The target was an EthD domain-containing protein from Halomonadaceae, possibly a single domain of it: MRYLAADDSDVMFHHNLKFCKGILQSPSMMRELDPNLSGVVSRYEAVHTDREKEAVFEEVRKAHYPHIPSRMGALYLFPDLDTAIKANQRWWGGKRSLYGAIIQKGSSSFTADSKWLDCTAAEFEESAHSYFSGERTNDPCLEVIVMGTIEVSEAPVNA

The starting design was a 64-residue minibinder: GPLASLFSSGGKSNTVVALEREFEELDRESMTLLRRYFAGENREETGRQIKEVNAKMLAVAARL

This is the structural model for those sequences.
């Protein structure tokens, strides 16, 4: 079981929880499966300022780690509850709701240390190799990237 | 990263605040259309609307 951190303002999550019985599909999988959905983007894809970093990370992935799903349009989970609780406190003051999440059959996933994303432009390529090779920093913050579908629990585990 | 907050919390112009509100409204609309699409409701028309809404989201985001 993995863990999803949802903000109260996360329109995608709360809509799917209420109306799709907790089933969430990554934008990357939507685009892969259905030409009518080729324009679907994640919020991160639309607005992030890390475009050069993510472009270098994706180029390294395509060239050297093509079996790992792309970060673009992925769903992002925590590998275990302790990691989710620590990240929630560190980044969101404990204010996000944490949901159990089960990755569905036919999905692709990869667990990586998100601390490698905290790098300067000079480090983008080297950090991308560390990220996709599964290397850990001295204070890891693990994330699970998913291309596919997850089922999230009806209620948060930290309510 | 994707897990971080997308929009800053302060020091913004009225134009930036308005653009962020427009983005959030489009995102909500996109999610509603996706629900309808996967439920089979007018799939061809709903799919066209999804493409239009996501294109607007990217256009708004580009102005931020």
């Amino acid at each position: 079981m993995r863990y999803l951190a949802a903000d109260d303002s996360d329109v995608m999550f709360h809509h799917n929880l209420k109306f799709c019985k907790g089933i969430l599909q990554s934008p990357s999988m939507m685009r892969e499966l259905d030409p009518n959905l080729s324009g679907v983007v994640s919020r991160y894809e639309a607005v992030h300022t890390d475009r050069e970093k993510e472009a270098v990370f994706e180029e390294v992935r395509k060239a050297h780690y093509p079996h790992i799903p792309s970060r673009m349009g992925a769903l992002y989970l925590f590998p275990d509850l302790d990691t989710a609780i620590k990240a929630n406190q560190r980044w969101w003051g404990g204010k996000r709701s944490l949901y159990g999440a089960i990755i569905q059959k036919g999905s692709s996933s990869f667990t990586a240390d998100s601390k490698w994303l905290d790098c300067t432009a000079a480090e983008f390529e080297e950090s991308a190799h560390s990220y996709f090779s599964g290397e850990r920093t001295n204070d890891p913050c693990l994330e699970v990237i998913v291309m596919g579908t997850i089922e999230v629990s009806e209620a948060p585990v930290n309510a | 990263g994707p897990l971080a907050s997308l929009f800053s919390s302060g020091g913004k112009s009225n134009t930036v605040v308005a653009l962020e509100r427009e983005f959030e409204e489009l995102d909500r609309e996109s999610m509603t259309l996706l629900r309808r699409y996967f439920a089979g409701e007018n799939r061809e028309e709903t799919g066209r609307q999804i493409k239009e809404v996501n294109a607007k989201m990217l256009a708004v985001a580009a102005r931020l």

The binder's N-terminal loop lay against the target's Tyr44, Tyr76, Phe78, Trp91 and Trp92. Its two helices covered a surface that included the target's Met12, Met30 and the stretch from Asp34 to Val47. All structures and effects here were computed by prediction, with no binding measured. Each candidate was built on the template, meaning the best design so far.

Ser5Pro + Leu58Ile improved predicted binding and became the template. In the loop, Ser5 had made no lasting contact, whereas proline rested against the target's Trp91. In the second helix, isoleucine kept leucine's contact with target Val41. Proline stiffens a loop and stacks well on aromatic rings, which may have helped, though the edits were not tested separately.

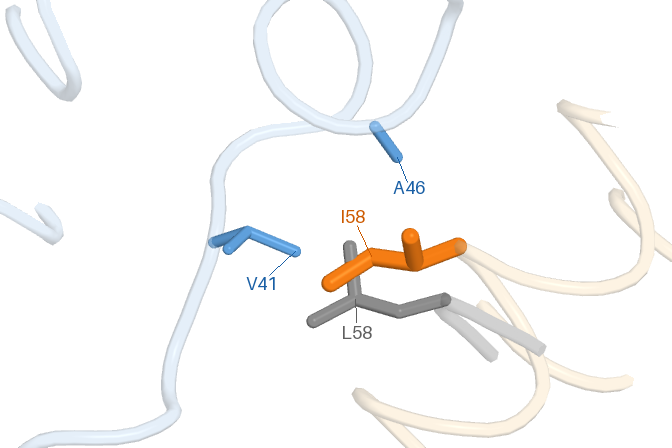
Leu58Ile beside target Val41 and Ala46, with the old side chain gray, the new one orange and target residues blue. Each close-up shows one of several predicted models, with close polar atoms joined by dashes; the discussion ignores those that don't recur across predictions.

With Ala4Arg + Arg35Val, the modelled interaction gained strength, and both edits were carried forward. Ala4 had only grazed the target's Trp91; arginine lay against it and formed a salt bridge to Asp118. In the first helix, valine gave up Arg35's hydrogen bond to target His15 but packed against that residue and Met12. Either change could have contributed.

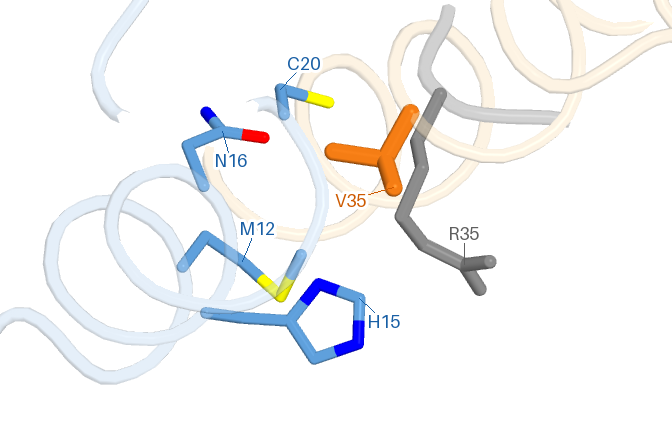
Arg35Val with target Met12, His15, Asn16 and Cys20.

The Pro5His + Ile58Leu candidate was predicted to engage the target less strongly than the template. Histidine replaced proline's packing on target Trp91 with a hydrogen bond to its backbone. Leucine touched the same target residues as isoleucine, Val41 and Ala46, so the contacts pointed tentatively to the loss of proline.

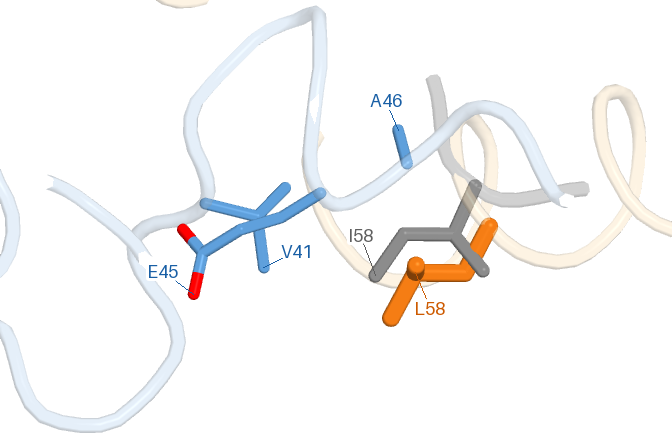
Ile58Leu with target Val41, Glu45 and Ala46.

Phe7Arg + Leu34Ser left the predicted hold far looser. Phe7 in the loop had covered target Val47, and Leu34 in the first helix had met target Val40. The candidate could not be placed with confidence, so its contacts were unknown. Making two hydrophobic contact residues polar probably removed important packing.

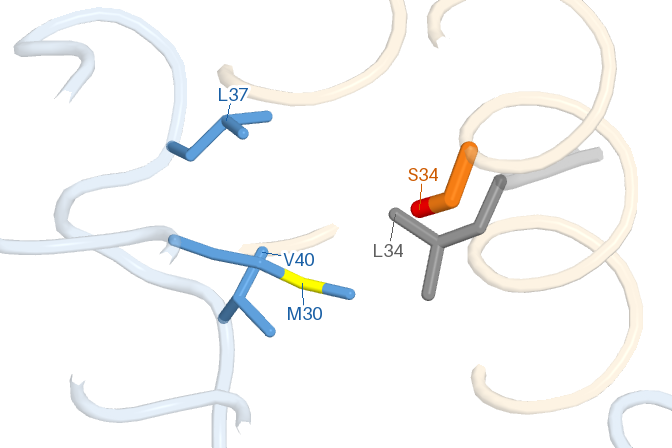
Leu34Ser with target Met30, Leu37 and Val40.

After Gly1Ala + Leu3Glu, predicted binding was about unchanged, and the template stayed. The binder's first residue only brushed the target in either form. Glutamate lost Leu3's contacts with target Phe78, Trp91 and Glu143 but kept Tyr76, adding a backbone hydrogen bond to Trp92 and a salt bridge to Arg96. Polar gains may have offset lost packing.

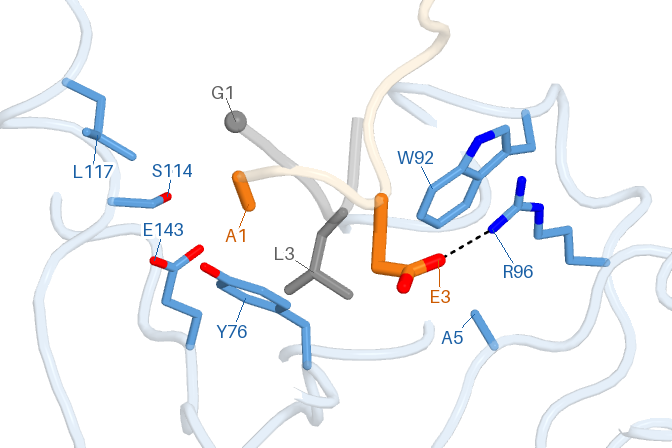
Leu3Glu and Gly1Ala with target residues including Tyr76, Trp92, Arg96 and Glu143.

The Glu24Leu + Thr32Glu candidate roughly kept the template's computed strength and was not adopted. Both positions lay in the first helix. Leucine gave up Glu24's salt bridge to target Arg43, while Glu32 merely skimmed target Val11. The bridge seemed dispensable, perhaps because the binder's Asp27 also paired with that arginine.

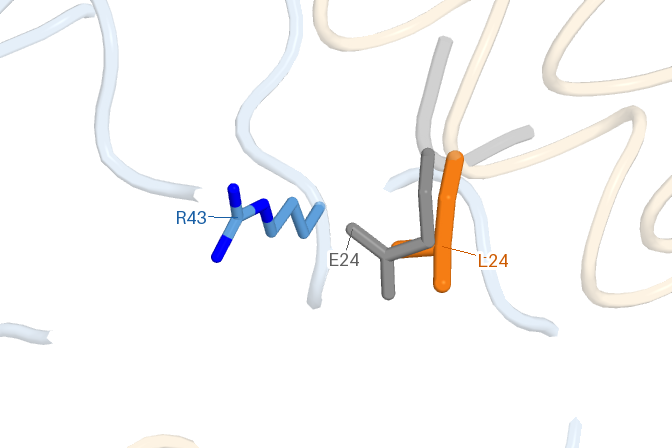
Glu24Leu with target Arg43.

Glu24Leu + Tyr37Met was predicted to bind less strongly than the template. In the first helix, methionine still touched target Asn36 and Leu37 but lost tyrosine's hydrogen bonds to Asp34 and Asn36, and several contacts shifted elsewhere. Since Glu24Leu had just been tolerated, losing the tyrosine was the likelier cause.

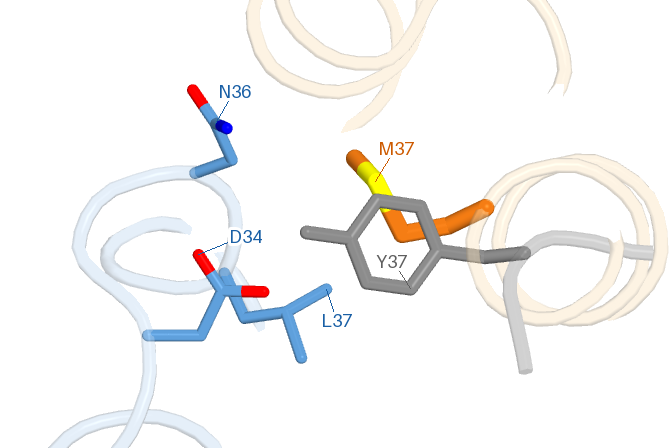
Tyr37Met with target Asp34, Asn36 and Leu37.

Asn54Leu + Ala61Asn greatly loosened the modelled hold. In the second helix, Asn54 had hydrogen-bonded to the backbone of target Val41, which a leucine side chain cannot do. Asn61 traded alanine's contact with target Val47 for a hydrogen bond to the Ala46 backbone. The binder's Ile58 also lost its packing, suggesting that the helix had shifted.

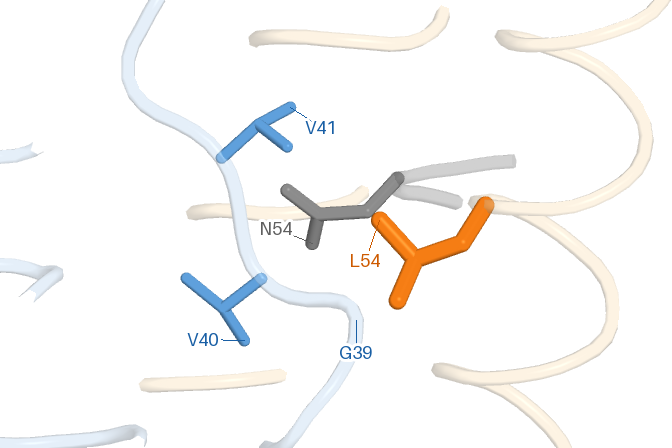
Asn54Leu with target Gly39, Val40 and Val41.

Predicted binding fell after Arg4Ala + Phe7His. Alanine lost the salt bridge to target Asp118 and scarcely reached Trp91, while histidine did not maintain Phe7's contact with target Val47. The loop thus gave up two attachments, and their separate costs were unclear.

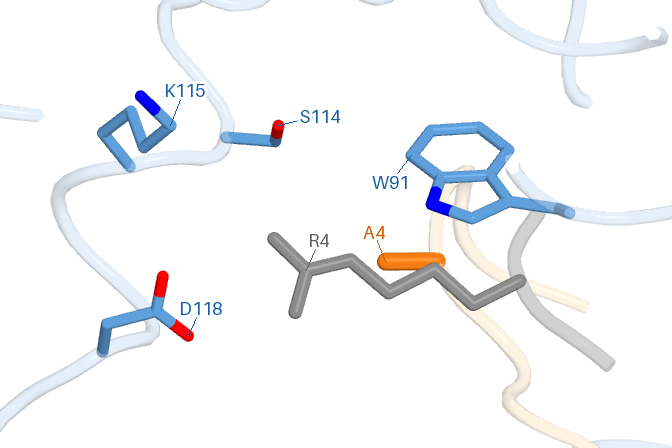
Arg4Ala with target Trp91, Ser114, Lys115 and Asp118.

The modelled interaction of Arg4Tyr + Val35Asp lost strength against the template. Tyrosine still lay on target Trp91 but offered Asp118 no charge, and the binder's Pro5 slipped off Trp91. Aspartate kept valine's contact with target His15 but lost Met12, a nonpolar side chain poorly suited to a carboxylate.

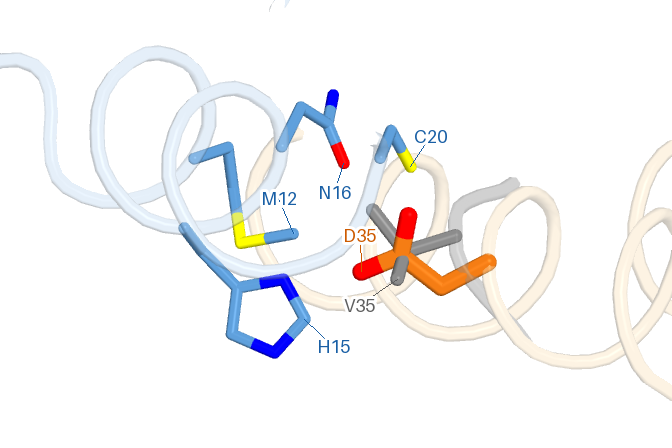
Val35Asp with target Met12, His15, Asn16 and Cys20.

Arg4Tyr + Phe38Tyr was also predicted to engage the target more weakly. The bridge to target Asp118 was again absent. In the first helix, Tyr38 retained phenylalanine's contact with target Leu37 but not Met30, possibly because its hydroxyl fitted that hydrophobic patch badly. Every candidate that replaced Arg4 fared worse, although each carried another edit.

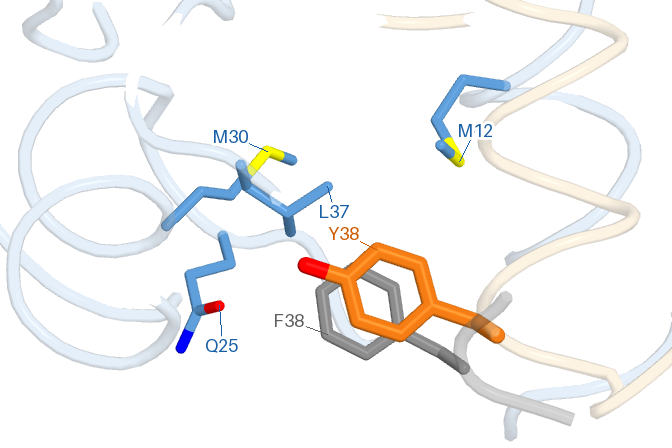
Phe38Tyr with target Met12, Gln25, Met30 and Leu37.

Thr46Leu + Ala61Gly tightened the predicted hold and became the template. Position 46, in the second helix, made no persistent target contact before or after. Near that helix's end, glycine exchanged alanine's packing on target Val47 for a backbone-to-backbone hydrogen bond with His48. Removing the methyl may have let the chains approach, though leucine could also have helped by stabilizing the helix.

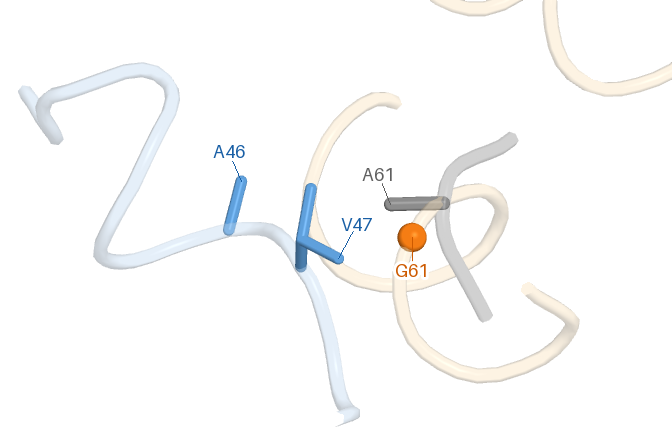
Ala61Gly with target Ala46 and Val47.

Following Glu24Leu + Met31Ser, computed binding was essentially unchanged, so the template stood. The Glu24 bridge to target Arg43 disappeared again. In the first helix, Met31 had spanned target Asp10, Val11 and Met12, whereas serine reached only Val11. The contacts did not explain why these losses cost so little.

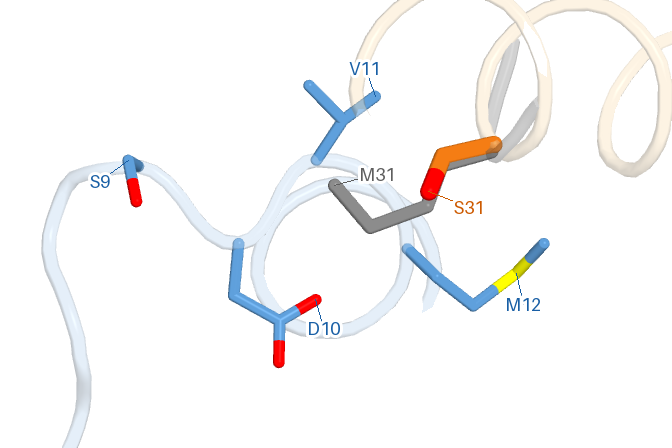
Met31Ser with target Ser9, Asp10, Val11 and Met12.

Met31Ser + Asn42Asp likewise matched the template's predicted strength without replacing it. Serine again touched only target Val11, and position 42, in the turn between the helices, had no regular target contact in either form. Methionine's wider reach appeared to be unnecessary.

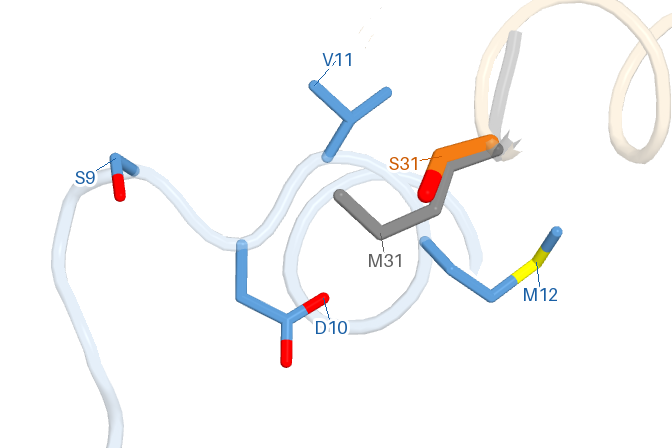
Met31Ser alongside target Ser9, Asp10, Val11 and Met12.

The Val35Glu + Asn54Asp candidate bound less strongly in the prediction. Glutamate left valine's partners, target Met12 and His15, for Phe19. Aspartate preserved a hydrogen bond to the target's Val41 backbone but lost asparagine's packing on Gly39 and Val40. Placing charge against either largely nonpolar patch may have been costly.

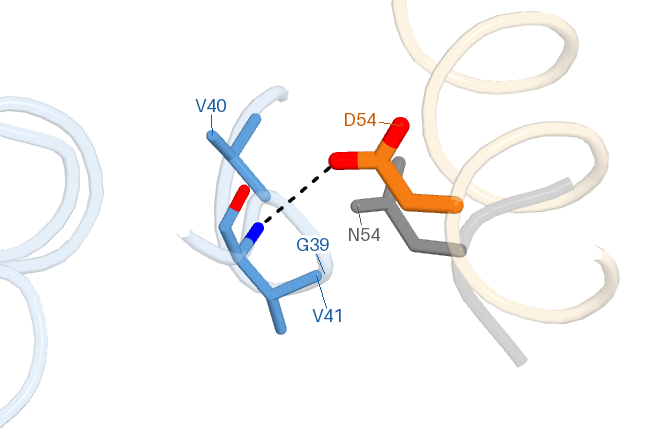
Asn54Asp with target Gly39, Val40 and Val41.

Met31Leu + Ile58Gly left the expected hold looser. Of methionine's target partners, leucine kept only Met12. Glycine lost Ile58's contact with target Val41 and hardly met Ala46, and the binder's Leu34 lost some packing too. Since position 31 had tolerated serine, glycine was the stronger suspect, as it removes bulk and tends to destabilize the middle of a helix.

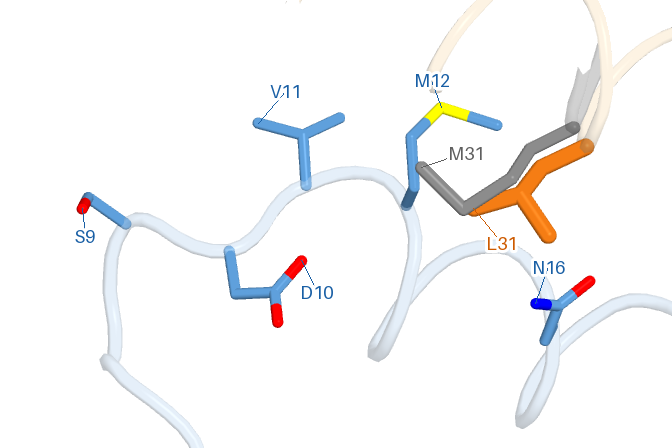
Met31Leu with target Ser9, Asp10, Val11, Met12 and Asn16.

The best design carried Ala4Arg + Ser5Pro + Arg35Val + Thr46Leu + Leu58Ile + Ala61Gly. It was predicted to bind far better than the starting design, with a confidently modelled interface.

Its sequence was: GPLRPLFSSGGKSNTVVALEREFEELDRESMTLLVRYFAGENREELGRQIKEVNAKMIAVGARL

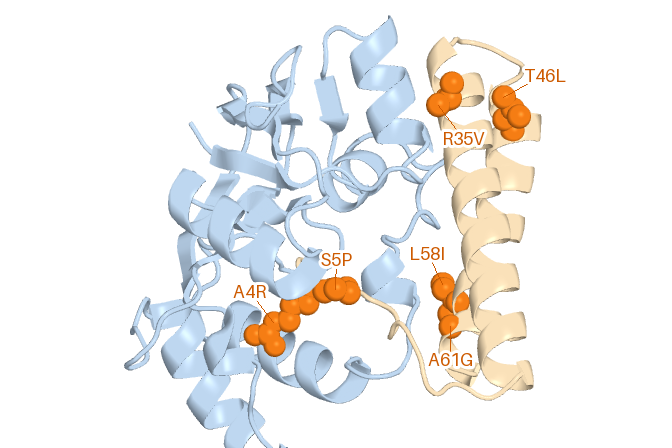
The final complex, with the target pale blue, the binder pale orange and side chains that differ from the start as orange spheres.

Because edits came in pairs, the preferences at single positions remained inferences. In the binder's loop, the predictions favored Arg4 to reach target Trp91 and Asp118, Pro5 against Trp91, and Phe7 over Val47. Along the helices, they favored hydrophobic Leu34, Val35 and Phe38 against the target's Met12, Met30 and Leu37, and Ile58 against Val41 and Ala46. The preferred polar contacts were binder Tyr37 with target Asp34 and Asn36, neutral Asn54 with the target's Val41 backbone, and the backbone of Gly61 with target His48.

Binder positions 3, 24 and 31 allowed some latitude. The predictions argued against losing the positive charge at position 4, making 7 and 34 polar, placing acids at 35 or 54, removing the hydrogen-bonding groups at 37 or 54, and stripping the side chain from 58.